Mutating a minibinder against a Selenomonas DUF669 protein

The target is a DUF669 domain-containing protein from Selenomonas, possibly just one domain of it. Its binding site is a patch of strands bordered by loops and helices. Structures and outcomes here are all computed, and none of the binders has been made or assayed.

Target sequence: MMQKPSDWDTTPAITGEYIPLPPGGYECRIVKVQKGESKSGAAMLTIAFDIESGKYAGYYRKQYEGRKASNADAKWGGMYYQLTAGEQQGRFKGMLQNIEKFNPGYTWDWNEQSLVGKLFGGKFREEEYIYNGKIYTSTKCIAILPIEGIEAITPPEKKCIEQEMRNGYGTDDDDIPF

Starting binder, 74 residues: SEALRELRQAVDSYVESHRQTVKAGRISEEQKYQSVGRDLDFLASFDKMTPEKEQILADFRATNDREYAEALAQ

Predicted starting complex, target first:
Amino acid sequence: MMQKPSDWDTTPAITGEYIPLPPGGYECRIVKVQKGESKSGAAMLTIAFDIESGKYAGYYRKQYEGRKASNADAKWGGMYYQLTAGEQQGRFKGMLQNIEKFNPGYTWDWNEQSLVGKLFGGKFREEEYIYNGKIYTSTKCIAILPIEGIEAITPPEKKCIEQEMRNGYGTDDDDIPF
Amino acid sequence: SEALRELRQAVDSYVESHRQTVKAGRISEEQKYQSVGRDLDFLASFDKMTPEKEQILADFRATNDREYAEALAQ
């Protein structure tokens, strides 16, 4: 006879099975922010986040813990990059306004560390990429939006390699290091 | 140092944001306690750990424990 732990019924099962993140909208929380530069030297913020609520709460933490069990160099999957100057300044300002709407009492104070812990609504799209000559798909956050209504949005259209090549290089995506 | 100041600011912001989320009714005190406690380790895992950083995290962890105990007493 085995003894049942007191937290058994609330312990998530870790099965090792890959669980893809469906495209759509998710409530997210920022866990780390770093200043940096794009490949072209443009001022940029690197924002690490996790999913805050719903079926996929903690998705990137669980992903990271799973990856780290088999690879000490595992990377965090929930990343968002925002150029902060030049042509992208309007998008940066819009991002900050979207964050301010759903974080009561918060006003942007030019200290990027003040973004840590802030909630946002993430818009997530499936994107194809090439690695070692093979096509893979990942689900990526492509916009930081207000939380209100985010889980009810229509999932954005998948970004395919063929469509990307035919349309040529976009302006913002080409200047982001990932 | 600047790195220690940035860590204090990040953790202060993270904890305060959770307090506001509880106040707004979006998460419970238990959810705050579990999330803050879990994520303090994660915030440290991005950077090289030093005794000074460990002390900062220990102080915030003690605060998190105390705030949860106070919430349970109400």
């Amino acid at each position: 006879m085995m003894q049942k732990p007191s937290d058994w019924d609330t312990t998530p099962a870790i099965t090792g099975e890959y669980i893809p993140l469906p495209p759509g909208g998710y409530e997210c929380r920022i866990v780390k922010v770093q200043k940096g530069e794009s490949k072209s030297g443009a001022a940029m913020l690197t924002i690490a986040f996790d999913i805050e609520s719903g079926k996929y709460a903690g998705y990137y933490r669980k992903q990271y813990e799973g990856r780290k069990a088999s690879n000490a160099d595992a990377k965090w999957g929930g990343m968002y990059y925002q150029l902060t100057a030049g042509e992208q300044q309007g998008r940066f300002k819009g991002m900050l306004q979207n964050i301010e709407k759903f974080n009561p009492g918060y006003t942007w104070d030019w200290n990027e560390q003040s973004l840590v812990g802030k909630l946002f609504g993430g818009k997530f799209r499936e994107e194809e990429y090439i690695y070692n000559g093979k096509i893979y798909t990942s689900t990526k956050c492509i916009a930081i939006l207000p939380i209100e209504g985010i889980e009810a949005i229509t999932p954005p259209e998948k970004k395919c390699i063929e469509q990307e090549m035919r349309n040529g290089y976009g302006t913002d995506d080409d200047d982001i290091p990932f | 140092s600047e790195a220690l100041r940035e860590l204090r600011q990040a953790v202060d912001s993270y904890v305060e944001s959770h307090r506001q989320t509880v106040k707004a009714g979006r998460i419970s005190e238990e959810q705050k306690y579990q999330s803050v406690g879990r994520d303090l380790d994660f915030l440290a895992s991005f950077d090289k750990m030093t005794p000074e950083k460990e002390q900062i995290l220990a102080d915030f962890r003690a605060t998190n424990d105390r705030e949860y105990a106070e919430a349970l007493a109400q």

The binder's first helix lays A10, S13, Y14 and S17 along target V116, G117 and K118, while H18 and T21 hydrogen-bond to target R29. Binder R26, in a loop, pairs with target E27. From the second helix, R38 and D39 meet target R61, and F42 rests against target V31, Y64 and W76. Each mutant is compared with the parent, the best design so far.

What does Y14->F do in the first helix?

Result: Predicted affinity is much lower. Tyrosine lies against target R29, V31, V116 and G117, whereas phenylalanine keeps only V116, with a backbone hydrogen bond to it. The contacts do not explain why removing a hydroxyl costs the ring so much of its footing.

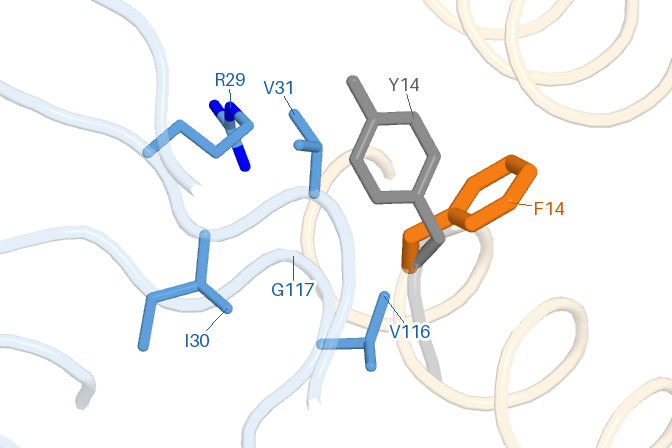
Y14->F near target R29, V31, V116 and G117, with the old side chain gray, the new one orange and target residues blue. Only one of the repeated predictions is pictured each time, with dashes for its possible hydrogen bonds; the text follows the consensus of the predictions, so the two can differ.

What if Y14->F comes with T21->S and R38->D?

Result: The mutant has far lower predicted affinity. F14 again holds only target V116, and binder S21 and H18 make no hydrogen bond to target R29. D38 removes a like-charge pairing with target R61 but hardly reaches it. The mutations' separate shares are unknown.

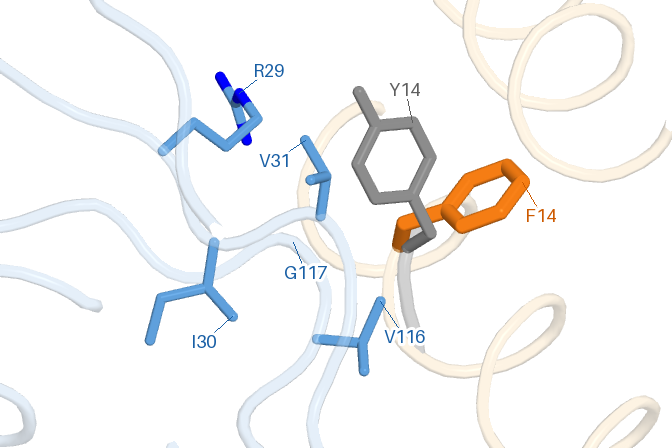
Y14->F beside target R29, I30, V31, V116 and G117.

How does S17->Y fare in the first helix?

Result: Predicted affinity is far lower, and the binder cannot be placed reliably. Serine fits against target G117 and hydrogen-bonds to K118. So close to the target's backbone, there is probably no room for a ring.

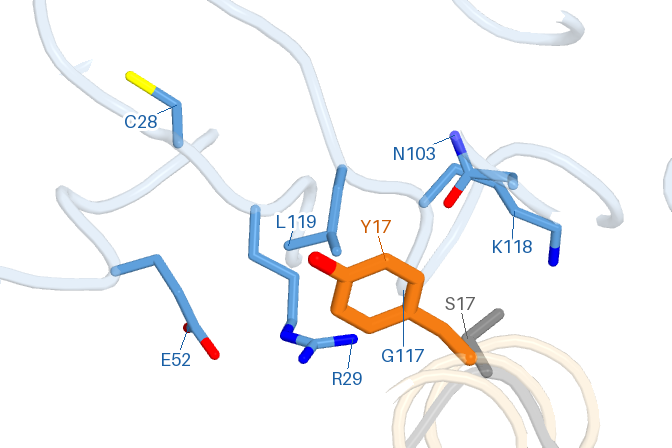
S17->Y overlaid on the parent's pose, near target R29, G117, K118 and L119.

What follows from combining A10->Q, Y14->N and D47->Y?

Result: Together they give much lower predicted affinity. Q10 adds a hydrogen bond to target Q113, but the small, polar N14 only grazes the patch tyrosine covered. In the loop after the second helix, Y47 gives up the salt bridge to target K32. Either loss could matter.

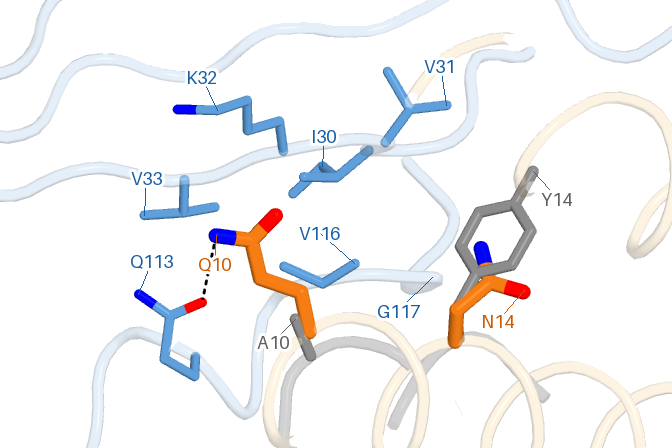
Y14->N and A10->Q with target V31, Q113, V116 and G117.

Does L43->M, in the second helix, make a difference?

Result: Predicted affinity is about the same, and the parent stays. Leucine and methionine both just brush target V31 and V116, so exchanging these similar hydrophobic side chains seems to matter little.

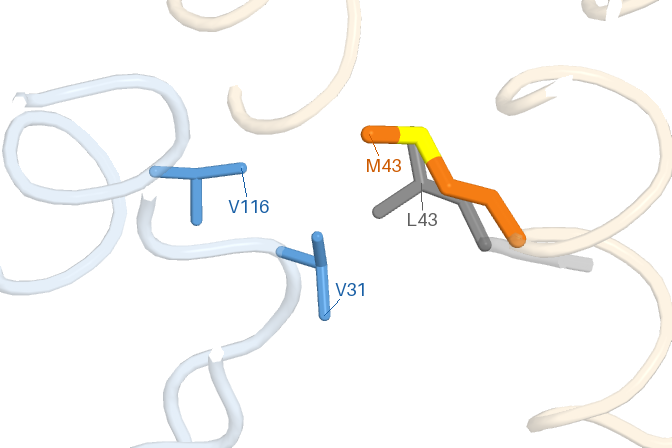
L43->M next to target V31 and V116.

What happens with A10->Q, R26->K and L43->D?

Result: Predicted affinity is much lower, with no dependable binding arrangement. In the parent, A10 touches target V116 and R26 pairs with target E27. Lysine preserves that positive charge, while D43 would bring a negative one near the target's valines, possibly at a cost. No single cause is isolated.

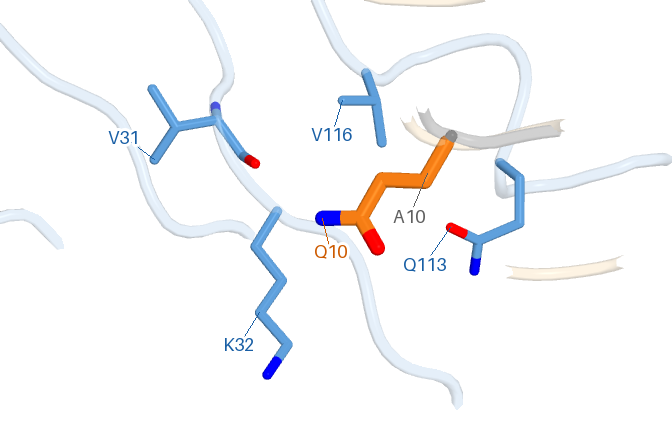
A10->Q superimposed on the parent's pose, near target V31, K32, Q113 and V116.

How do H18->Q, Q20->M and F42->W work together?

Result: This mutant's predicted affinity is far lower. Q18 lacks histidine's hydrogen bond to target R29, and binder T21 loses its own. The larger W42 trades target Y64 for R61, while position 20 still only skims target P104. The loosened hold on R29 may contribute.

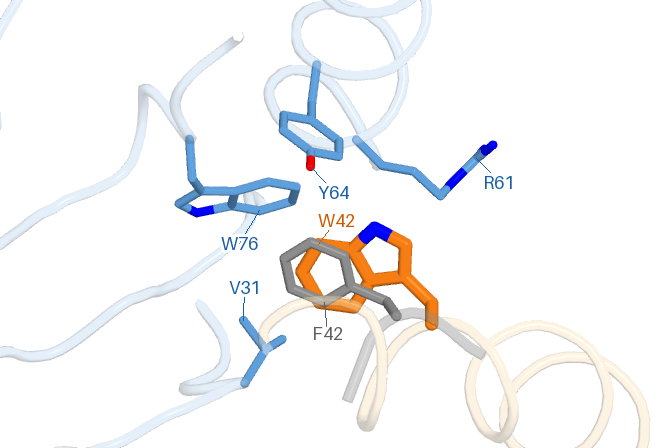
F42->W among target V31, R61, Y64 and W76.

What is the effect of H18->Y alone?

Result: Predicted affinity is much lower. Tyrosine still leans on target R29, but the hydrogen bond is gone, and a new one from binder S17 to the target G117 backbone does not compensate. Histidine's ring nitrogen is probably better placed to accept a bond from arginine.

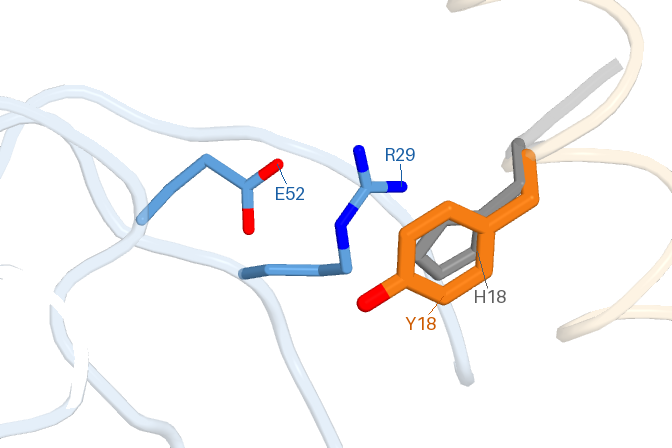
H18->Y with target R29 and E52.

What does Y14->I do?

Result: It makes predicted affinity far lower. Isoleucine retains target V116 but loses R29, V31 and G117. Although hydrophobic, a short branched side chain apparently cannot span this patch as tyrosine does.

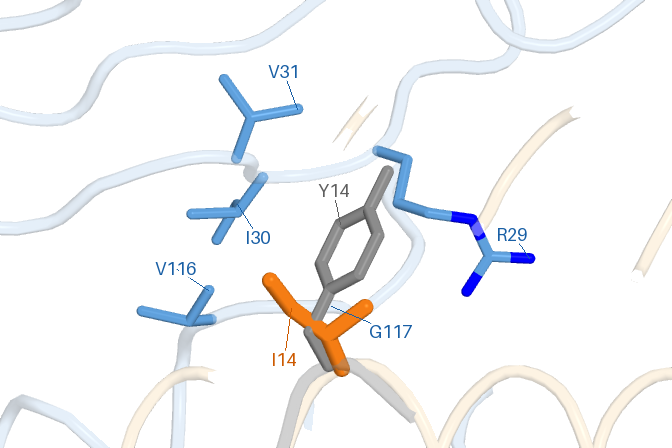
Y14->I facing target R29, I30, V31, V116 and G117.

How does the binder respond to S17->E?

Result: Predicted affinity is much lower, and the complex has no trustworthy placement. Glutamate might in principle pair with target K118, but, like tyrosine, it is probably too long for serine's spot against target G117.

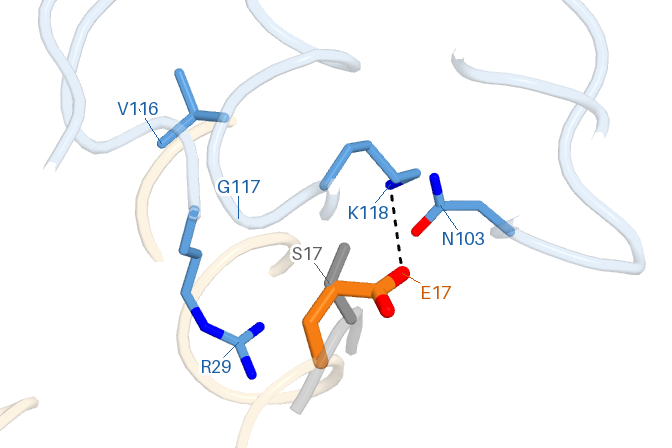
S17->E laid out with target R29, V116, G117 and K118.

What comes of R38->H, D39->A and L43->V, all in the second helix?

Result: Predicted affinity is higher, and this mutant becomes the parent. R38 put a positive charge beside target R61; the largely neutral H38 stays against it and forms a hydrogen bond. A39 surrenders the salt bridge to R61, and neither it nor V43 touches the target consistently. Binder S13 also settles against target V116. Relief of repulsion is a plausible reason, though the mutations share the credit.

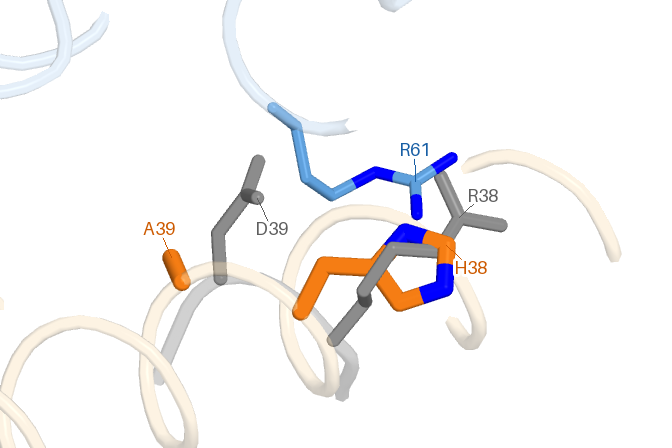
R38->H and D39->A beside target R61.

On this parent, what do S13->G, S17->N and F42->L do?

Result: They leave predicted affinity far lower. G13 loses serine's hydrogen bonds to target K118 and the backbone of S114 and V116, and glycine tends to loosen helices. L42 keeps target Y64 and W76 but loses V31. N17 bonds to target K118 and the V116 backbone, so asparagine can fit, though its own effect is unknown.

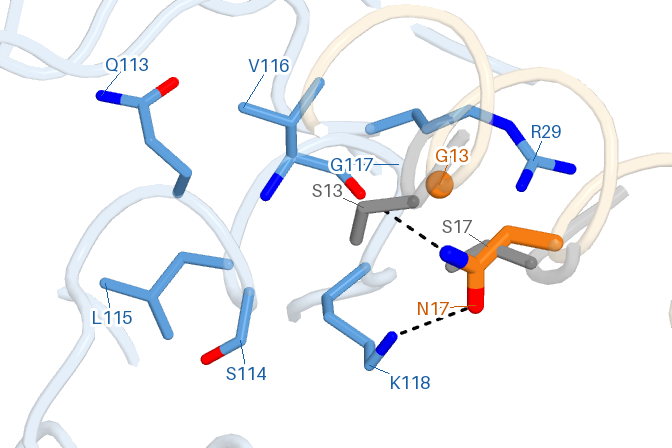
S17->N and S13->G along target S114, V116, G117 and K118.

What does Y14->F do now that the second helix has changed?

Result: Predicted affinity is essentially unchanged, so the parent keeps Y14. This time phenylalanine covers target R29, V31, V116 and G117 and retains the backbone hydrogen bond to V116. The hydroxyl seems dispensable when the ring stays seated, though the contacts do not reveal why it stays seated here.

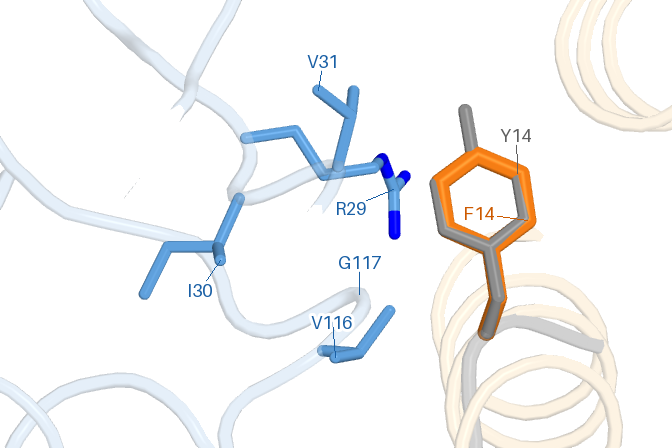
Y14->F amid target R29, I30, V31, V116 and G117.

What about R26->E, in the loop between the first and second helices?

Result: Predicted affinity is much lower, and the binder's position becomes uncertain. Arginine forms a salt bridge with target E27, so reversing the charge probably turns attraction into repulsion.

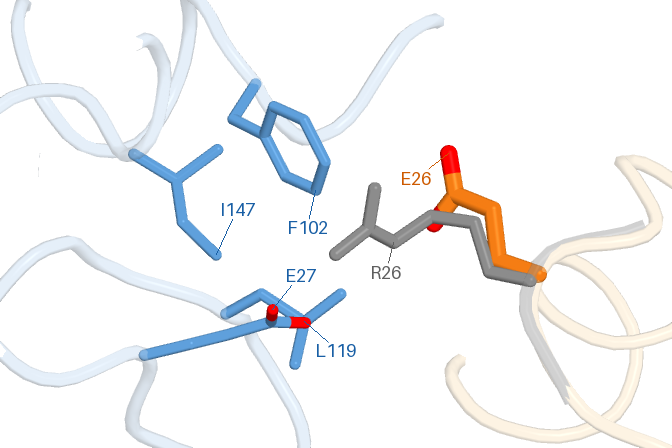
R26->E placed on the parent's pose, near target E27, F102 and L119.

How do E6->Y, Q9->N and S13->F affect the first helix?

Result: Predicted affinity is far lower, without a reliable model of the complex. Y6 removes a like charge near target E112, but N9 shortens the side chain that bonded to target N111. F13 cannot supply serine's side-chain hydrogen bonds and may crowd the target's loop. Their effects cannot be separated.

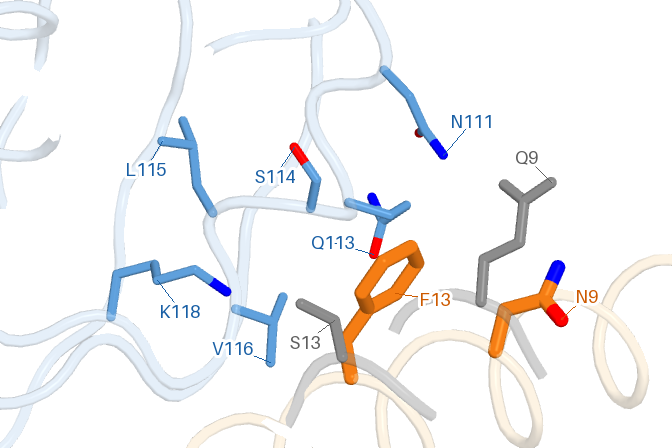
S13->F and Q9->N with target N111, S114, V116 and K118.

What does T21->S do by itself?

Result: Predicted affinity is higher, and the mutation is carried forward. Serine keeps the hydrogen bond to target R29, and binder R26 now rests against target L119. Dropping threonine's methyl group may let this end of the helix settle closer. The earlier mutant containing S21 lacked that bond, but also carried F14 and D38.

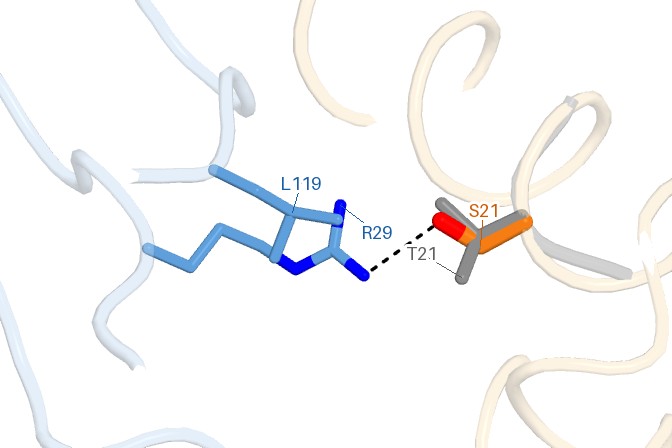
T21->S near target R29 and L119.

What is the effect of A39->L?

Result: Predicted affinity is much lower, with no convincing placement of the binder. Alanine has no lasting target contact, so contacts do not explain this. Leucine's bulk might disturb how the second helix sits.

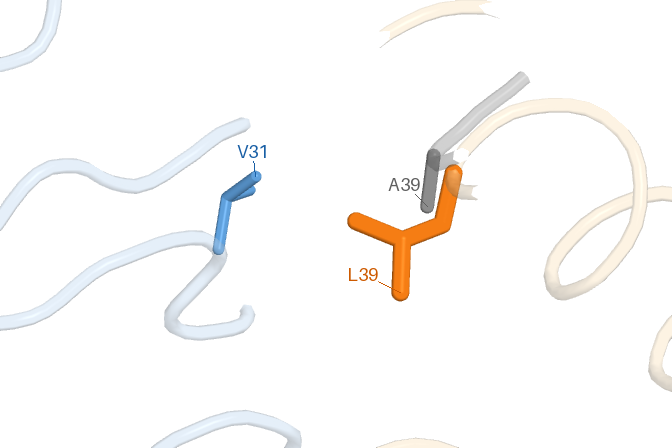
A39->L beside target V31.

The best design overall is the starting binder with T21->S, R38->H, D39->A and L43->V. Its predicted affinity is higher than at the start, and its interface is modelled with confidence.

Final binder: SEALRELRQAVDSYVESHRQSVKAGRISEEQKYQSVGHALDFVASFDKMTPEKEQILADFRATNDREYAEALAQ

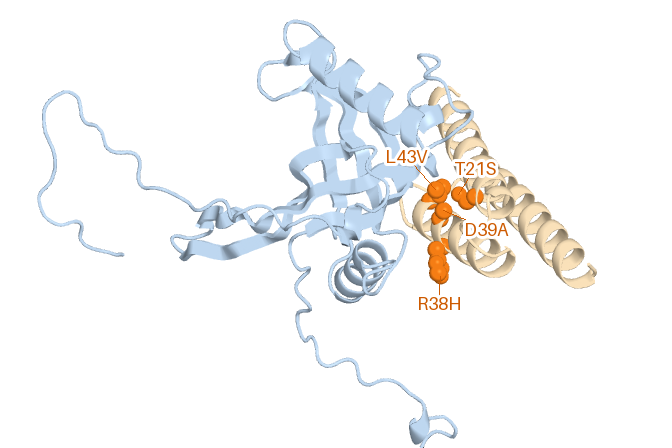
The final complex, with the target pale blue, the binder pale orange and side chains that differ from the start as orange spheres.

The predictions favor a first helix fitted closely to target S114 through K118, with small hydrogen-bonding side chains at binder positions 13 and 17, both serine here. Position 14 wants an aromatic ring across target R29, V31, V116 and G117, with tyrosine the more dependable choice. Target R29 is best met by binder H18 and S21, and target E27 by binder R26.

In the second helix, the predictions favor H38 beside target R61, in combination with A39 and V43, and retain F42 against target V31, Y64 and W76. They argue against tyrosine or glutamate at binder position 17, isoleucine at 14, tyrosine at 18, a negative charge at 26 and leucine at 39.